Redesigning an antibody Fv against a bacterial acylphosphatase

The acylphosphatase target had the sequence: MKHINIRITGKVQGVSFRATTKAIADQMSVRGIVRNEKDGTLYLEAEGDEASLEVFEEWCHEGPDRAKIETVEVTPGEMKNYRNFEIIKR

The starting antibody had these heavy (HC) and light (LC) variable domains: VH: QVQLQQSGAELARPGASVKLSCKASGYNITSYYTNWVKQRTGQGLEWIGEITLLIDEIYYNEKFKGKATLTADKSSSTAYMQLSSLTSEDSAVYFCTRDGLYEDSPDQSFDYWGQGTLVTVSA VL: QAVVTQESALTTSPGETVTLTCRSSTGAITTSDYANWVQEKPDHLFTGLIGGTSNRIPGVPARFSGSLIGDKAALTITGAQTEDEAIYFCALEYIDRVVFGGGTKLTVL

Computed backbone of the complex, before any changes:
């Protein structure tokens, strides 16, 4: 089990990214959060086994059809032991 | 039972600081925003700021940056607000209230409020 | 800077339906603005009523409902009761801030 922090830049808010990401994470048994940032980016935290996180990270580079992704920055983080993958409102 | 219990009334001199507390019971404070709200006599509500421990986030109303400092302690389930450099404009009742973090729990938005703490600043 | 505007006062009678509104200076209120409604009764008794536009908070009477009407958020009390006499605030949530409206004083006579 590993924890990664992800920041995604581009046209990534208002394009159903958060909802679609939750659906993907639930399918992959990836736990964590996704939220919009004030600067227009997406912030995510993801916890899962290494194989699941690799696929999840690939999803973050693709995004939903309406998104235009510029960068995906991934850093390791400490486990928070999220029980589910949740959308932070706002 | 969800409850927010606030500390007692404060009487302070101009220029002093006070630290208000808001003890949460019946829920895990790390899973919510804790918000602070100011109400002056006969006036509406002013949002001061919010804190969540899940992702270590604090947001302030620009008007209260430098005036209010929000902290929280998981082990005591208590949120705090310090008001600094007090003036008569800071005399008000201050409330804490919780707000849900998650989009799929919209029925937890500002649902419970503390009883309020009166702060009086007098020369 | 967003300004959230509510009617300053409204009067209704027991049994009547009354609608309170909440308008944002920045544009139409949508479901993404997370409009919420809070009731204040005497001696600073605050309770939440509606979260996220239309979601009734557990324990709130069914006569309270939230919706969007045109560009505004709305709180409707269907069959107002004398105990509904109170001040009602809407609150809009943004990414990094919350903005409260000025409050509507509802009188029930």
């Amino acid at each position: 089990m590993k924890h990664i922090n992800i920041r995604i830049t581009g046209k990534v808010q208002g394009v159903s990214f958060r909802a679609t990401t939750k659906a993907i994470a639930d399918q992959m048994s990836v736990r964590g959060i996704v939220r919009n940032e004030k600067d227009g980016t997406l912030y995510l935290e993801a916890e899962g086994d290494e194989a699941s996180l690799e696929v999840f990270e690939e999803w973050c580079h693709e995004g939903p059809d309406r998104a235009k992704i510029e960068t995906v920055e991934v850093t390791p983080g400490e486990m928070k032991n999220y029980r589910n993958f949740e959308i932070i409102k706002r | 039972q969800v409850q927010l219990q606030q500390s007692g009334a404060e009487l302070a001199r101009p220029g002093a600081s006070v630290k208000l507390s808001c003890k949460a019971s019946g829920y895990n404070i790390t899973s919510y925003y804790t918000n602070w709200v100011k109400q002056r006599t006969g006036q509406g509500l002013e949002w001061i700021g919010e804190i969540t421990l899940l992702i270590d986030e604090i947001y302030y109303n620009e008007k209260f940056k430098g005036k209010a400092t929000l902290t929280a302690d998981k082990s005591s389930s208590t949120a705090y607000m310090q008001l600094s450099s007090l003036t008569s404009e800071d005399s008000a009742v201050y409330f804490c209230t919780r707000d849900g973090l998650y989009e799929d729990s919209p029925d937890q938005s500002f649902d419970y409020w503390g009883q309020g703490t009166l702060v009086t600043v007098s020369a | 800077q967003a300004v959230v505007t509510q009617e300053s006062a409204l009067t209704t009678s027991p049994g009547e339906t009354v609608t309170l509104t909440c308008r944002s200076s920045t544009g139409a209120i949508t479901t993404s603005d997370y409009a919420n409604w809070v009731q204040e009764k005497p001696d600073h008794l605050f309770t939440g009523l509606i979260g996220g536009t239309s979601n009734r908070i557990p324990g709130v009477p069914a006569r309270f409902s939230g919706s969007l009407i045109g560009d505004k958020a709305a709180l409707t009390i269907t069959g107002a009761q004398t105990e509904d006499e109170a001040i009602y605030f809407c609150a809009l949530e943004y990414i990094d801030r919350v903005v409260f409206g000025g409050g509507t004083k509802l009188t029930v006579l």

Residues are numbered sequentially along each chain, and those without an HC or LC label belong to the target. The site comprised strand residues Ile33, Arg35 to Glu37, Glu45, Glu86 and Ile87, and loop residues Lys38, Lys80, Tyr82 and Ile88 to Arg90. Facing it were HC 33 (CDR-H1), HC 50–59 (CDR-H2), HC 99–109 (CDR-H3), LC 34 (CDR-L1) and LC 93–98 (CDR-L3). All structures and effects were computed, not measured by experiment.

Mutant 1. Arginine in place of both HC Tyr33 and LC Tyr34, methionine in place of HC Asp99 and tyrosine in place of HC Asp104 were predicted to destabilize binding severely. No reliable complex emerged. The tyrosines had rested against Arg90 and Lys89, and HC Asp99 had formed salt bridges with both. Adding positive charge there while removing an acid probably outweighed any relief of repulsion between HC Asp104 and Glu86.

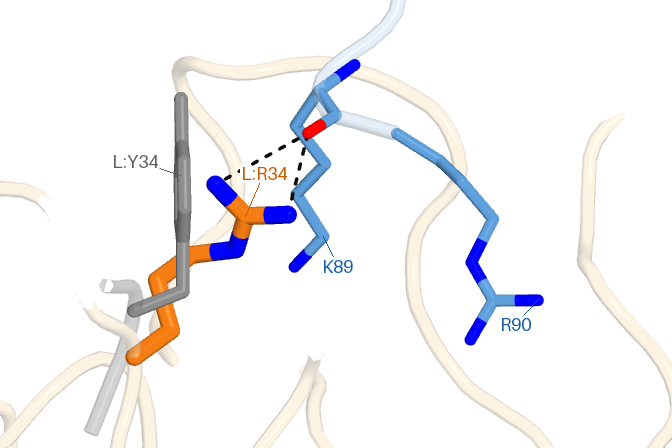
Arginine in place of LC Tyr34 near Lys89 and Arg90, with the old side chain gray, the new one orange and target residues blue. These views use one predicted model apiece and draw its polar contacts as dashes; the text counts only contacts that most of the models share.

Mutant 2. Glutamate in place of HC Tyr33, histidine in place of HC Gly100, valine in place of LC Ile95 and asparagine in place of LC Val98 gave a predicted loss of affinity. HC Glu33 paired with Lys89, but the bridge from HC Asp99 to Arg90 disappeared. LC Val95 only grazed Arg90, whereas isoleucine had also covered Asn36, Glu37 and Lys38. The new charge pairing apparently could not repay these losses.

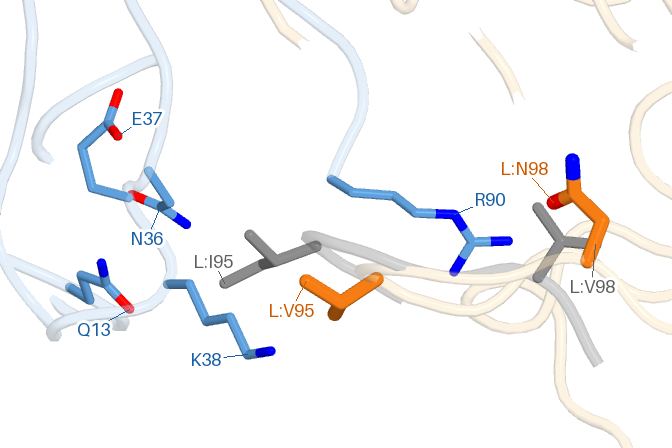
Valine in place of LC Ile95 and asparagine in place of LC Val98, with Asn36, Glu37, Lys38 and Arg90.

Mutant 3. With tyrosine in place of HC Gly100 and asparagine in place of LC Tyr34, the prediction was, in a word, neutral. HC 100 still hydrogen-bonded to Lys89 through its backbone, which needs no particular side chain. LC Asn34 gave up most of the packing against Lys89, at little apparent net cost. The starting design was retained.

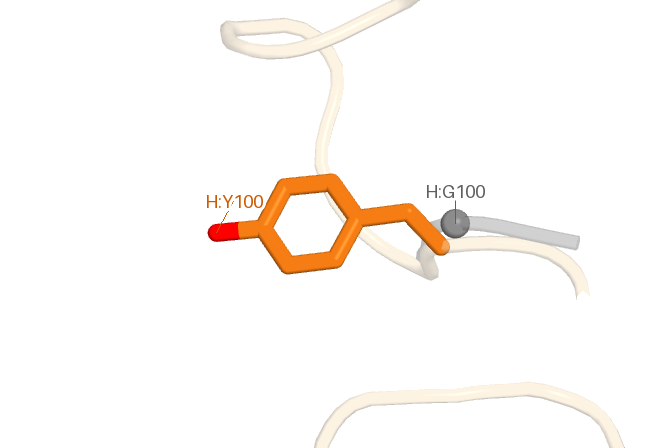
Tyrosine in place of HC Gly100, with no target residue near enough to draw.

Mutant 4. Alanine in place of HC Gly100 and tyrosine in place of LC Arg97 were predicted to favor complex formation. HC Ala100 kept the backbone bond to Lys89, and LC Tyr34 gained a hydrogen bond to that residue's backbone. Neither residue at LC 97 made steady contact, so the benefit may have been indirect, from a stiffer CDR-H3 or less positive charge near a basic site. This became the best design so far.

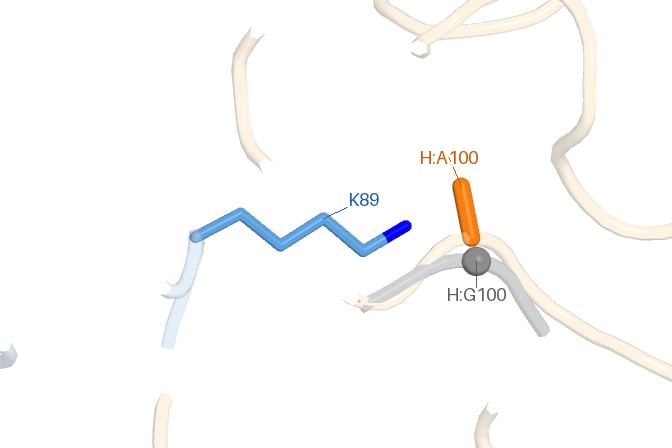
Alanine in place of HC Gly100, beside Lys89.

Mutant 5. Introduced together, glycine in place of HC Glu57, proline in place of HC Leu101, arginine in place of HC Tyr102 and valine in place of LC Ile95 were a major setback for predicted binding. The complex could not be modelled confidently. HC Leu101 had packed against Ile88 and paired backbones with Lys89, a pairing that proline, lacking an amide hydrogen, could disrupt. The bridge from HC Glu57 to Arg35 was also forfeited.

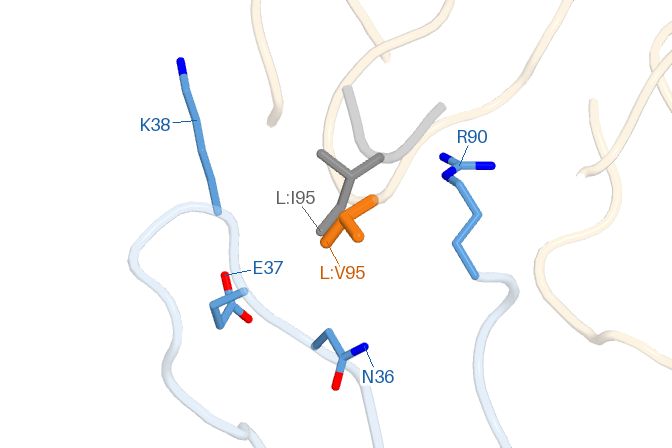
Valine in place of LC Ile95, with Asn36, Glu37, Lys38 and Arg90.

Mutant 6. Tryptophan in place of both HC Tyr33 and LC Tyr34, with aspartate in place of HC Tyr102, was strongly destabilizing in the model. No dependable binding position was found. The larger rings may have crowded Lys89 and Arg90, while aspartate put negative charge where an aromatic ring had lain against Glu86 and Ile88.

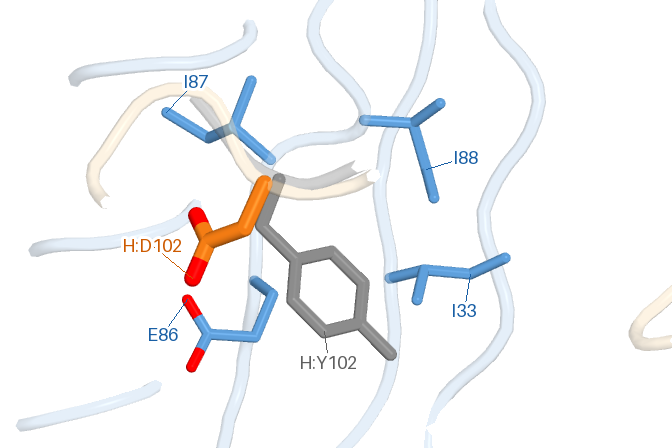
Aspartate in place of HC Tyr102, laid onto the earlier design's pose near Ile33, Glu86, Ile87 and Ile88.

Mutant 7. Lysine in place of HC Glu57, proline in place of HC Glu103 and leucine in place of LC Tyr34 brought a large predicted affinity loss. At Arg35, a salt bridge became a meeting of like charges. HC Pro103 still packed against the target but lost the backbone hydrogen bond to Ile87, and LC Leu34 scarcely reached Lys89. Any of these could have contributed.

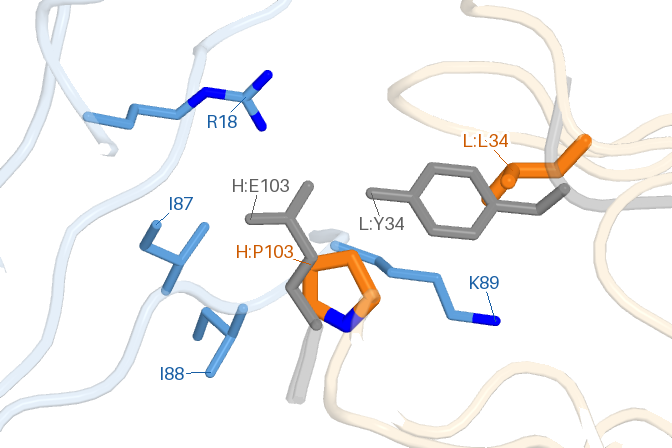
Proline in place of HC Glu103 and leucine in place of LC Tyr34, with Arg18, Ile87, Ile88 and Lys89.

Mutant 8. For glycine in place of HC Glu50, asparagine in place of HC Leu54 and tryptophan in place of both HC Tyr102 and LC Val98, the prediction was much worse. The model gave no trustworthy complex. Removing the bridge from HC Glu50 to Arg90 and the leucine that lay against Tyr82 was plausibly costly, although the added bulk could also have been responsible.

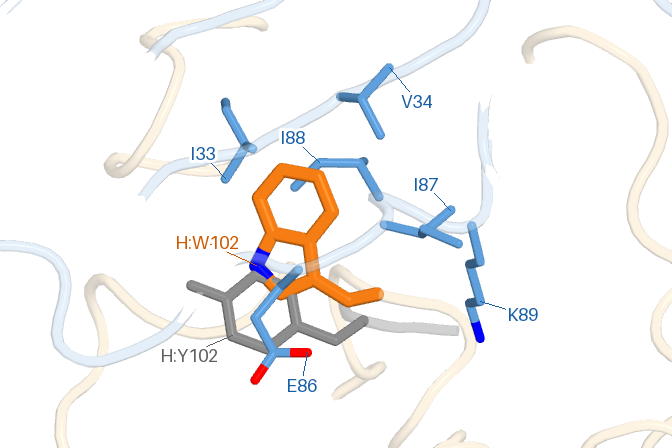
Tryptophan in place of HC Tyr102, laid onto the earlier design's pose near Ile33, Val34 and Glu86 to Lys89.

Mutant 9. Tryptophan in place of both HC Glu103 and HC Ser109 was predicted to disfavor complex formation strongly. HC Trp103 preserved the backbone bond to Ile87 and the packing against Ile87 and Lys89. HC Trp109, however, merely leaned on Lys89, to which serine had hydrogen-bonded, and LC Glu93 stopped packing against Arg90. Bulk seemed a poor substitute for a polar partner to the lysine.

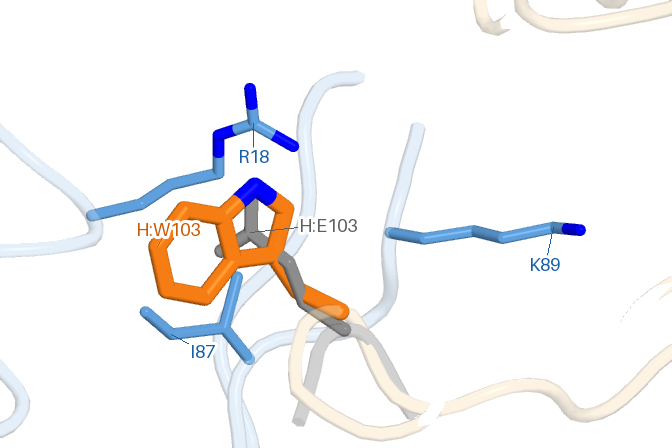
Tryptophan in place of HC Glu103, with Arg18, Ile87 and Lys89.

Mutant 10. Valine in place of HC Tyr33, methionine in place of HC Leu101 and phenylalanine in place of LC Tyr94 were a setback for predicted binding. Methionine reproduced the leucine's contacts, and LC Phe94 gained a backbone bond to Arg90. HC Val33 was evidently too short to reach Lys89 and Arg90 as tyrosine had, and LC Tyr34 lost its hydrogen bond to Lys89.

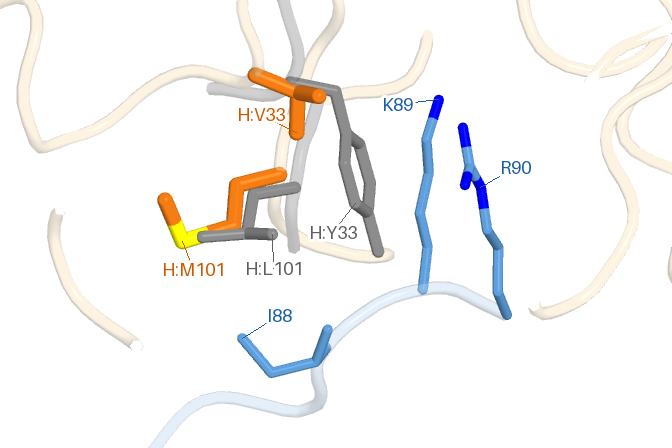
Methionine in place of HC Leu101 and valine in place of HC Tyr33, with Ile88, Lys89 and Arg90.

Mutant 11. Histidine in place of HC Asp99 and glutamine in place of LC Glu93 were computed to be severely destabilizing. No convincing complex formed. Each acid had bridged to both Lys89 and Arg90. Since glutamine nearly matches glutamate in shape and histidine is mostly uncharged, lost negative charge was the likeliest cause.

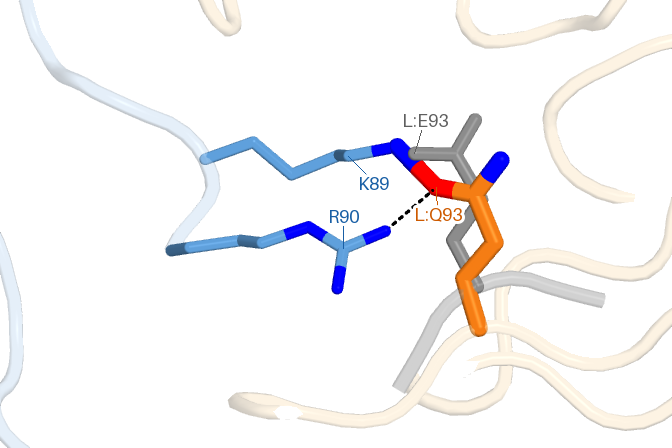
Glutamine in place of LC Glu93, with Lys89 and Arg90.

Mutant 12. Phenylalanine in place of HC Tyr102, isoleucine in place of HC Glu103, aspartate in place of HC Ser109 and tyrosine in place of LC Ile95 gave a predicted affinity gain. HC Phe102 and HC Ile103 kept their predecessors' contacts. HC Asp109 turned a hydrogen bond with Lys89 into a salt bridge, and LC Tyr95 extended the packing from Lys38 to Asn36 and Glu37. These last two were plausible sources of the gain, though neither was tested alone. All four mutations were carried forward.

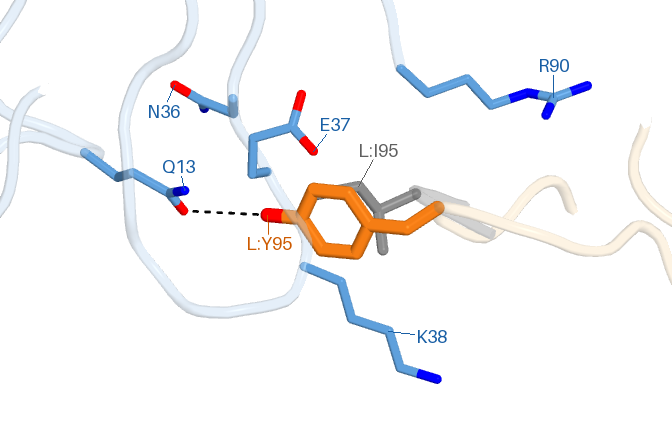
Tyrosine in place of LC Ile95, with Asn36, Glu37, Lys38 and Arg90.

Mutant 13. With asparagine in place of HC Asp56 and serine in place of HC Asp99, the prediction was, in a word, worse. Neither new residue held a steady contact. HC Asp56 had only brushed Lys80, so the loss of the bridges from HC Asp99 to Lys89 and Arg90 probably mattered more.

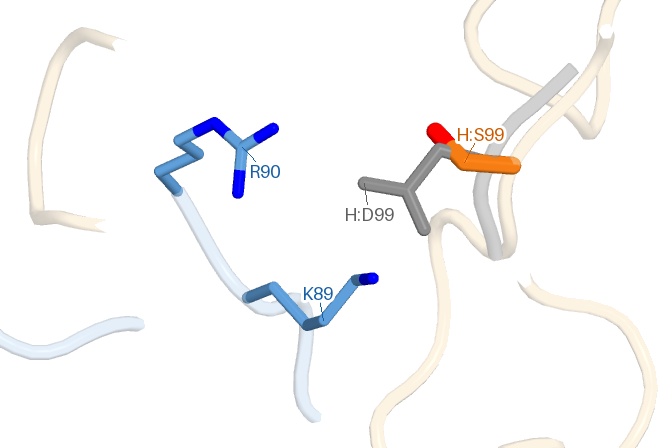
Serine in place of HC Asp99, with Lys89 and Arg90.

Mutant 14. Isoleucine in place of HC Leu53, leucine in place of HC Glu57 and serine in place of HC Asp104 were predicted to favor complex formation. HC Ser104 replaced a like-charge approach to Glu86 with a hydrogen bond. HC Leu57 traded the salt bridge with Arg35 for packing, and HC Tyr59 regained a hydrogen bond to that arginine, suggesting that it needed no acidic partner. HC 53 made no steady contact in either form. This became the best design so far.

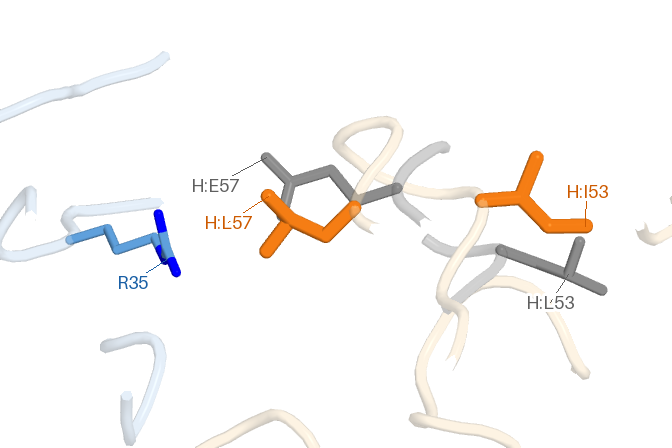
Leucine in place of HC Glu57 and isoleucine in place of HC Leu53, with Arg35.

Mutant 15. Methionine in place of HC Leu101, alanine in place of HC Phe102, serine in place of LC Tyr94 and glycine in place of LC Tyr97 were a setback in the model. Methionine again kept the leucine's contacts. HC Ala102 no longer reached Ile88, LC Ser94 lost the backbone bond to Arg90, and LC Tyr95 let go of Arg35. Removing three rings probably loosened the fit.

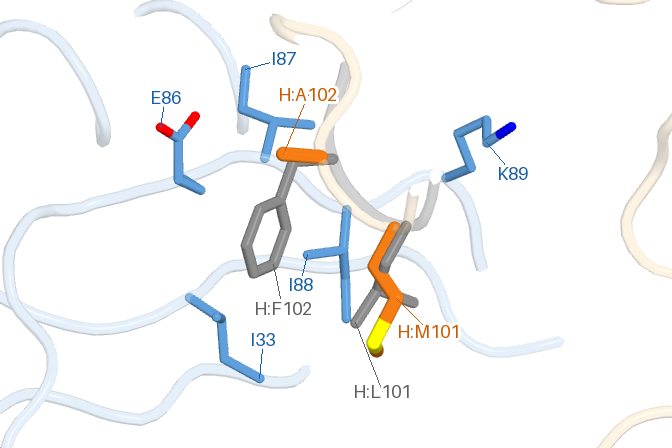
Alanine in place of HC Phe102 and methionine in place of HC Leu101, with Ile33 and Glu86 to Lys89.

Mutant 16. Phenylalanine in place of HC Leu54, arginine in place of HC Phe102 and glycine in place of LC Tyr95 were predicted to be strongly destabilizing. HC Phe54 added packing against Ile33 and Ile88 but lost a backbone bond to Lys80, and HC Arg102 failed to cover Ile88. Probably more damaging, glycine erased the tyrosine's packing and hydrogen bonds across Arg35 to Lys38, leaving only a glancing contact with Arg90.

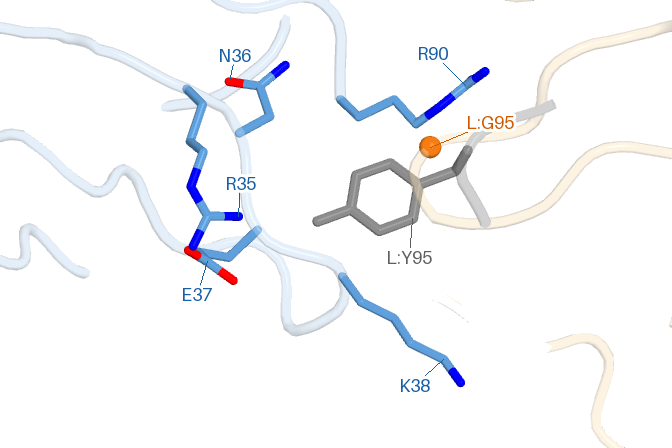
Glycine in place of LC Tyr95, with Arg35 to Lys38 and Arg90.

The best design overall was mutant 14, which also carried the mutations of mutants 4 and 12. It had a confidently modelled interface and was predicted to bind far better than the starting antibody.

Its sequences were: VH: QVQLQQSGAELARPGASVKLSCKASGYNITSYYTNWVKQRTGQGLEWIGEITILIDLIYYNEKFKGKATLTADKSSSTAYMQLSSLTSEDSAVYFCTRDALFISSPDQDFDYWGQGTLVTVSA VL: QAVVTQESALTTSPGETVTLTCRSSTGAITTSDYANWVQEKPDHLFTGLIGGTSNRIPGVPARFSGSLIGDKAALTITGAQTEDEAIYFCALEYYDYVVFGGGTKLTVL

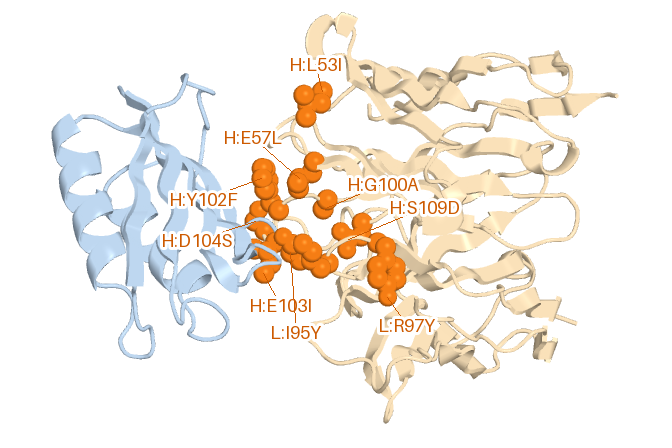
The final complex, with the target pale blue, the antibody pale orange and side chains differing from the start as orange spheres.

Because mutations always came in groups, the preferences of single positions remained inferences. Above all, the predictions favored acids around Lys89 and Arg90, at HC 50, HC 99, HC 109 and LC 93, flanked by tyrosines at HC 33 and LC 34. They favored CDR-H3 backbone bonds to Ile87 and Lys89, with alanine at HC 100 and nonpolar leucine, phenylalanine and isoleucine at HC 101–103. Tyrosine at LC 95 suited the stretch from Arg35 to Lys38, leucine at HC 57 suited Arg35, and a small neutral hydrogen-bonding residue at HC 104 suited Glu86. They disfavored stripping acids from the basic pair, placing positive charge beside Arg35 or Lys89, putting proline in the paired backbone, crowding Lys89 with tryptophan, and shrinking HC 33, HC 102 or LC 95.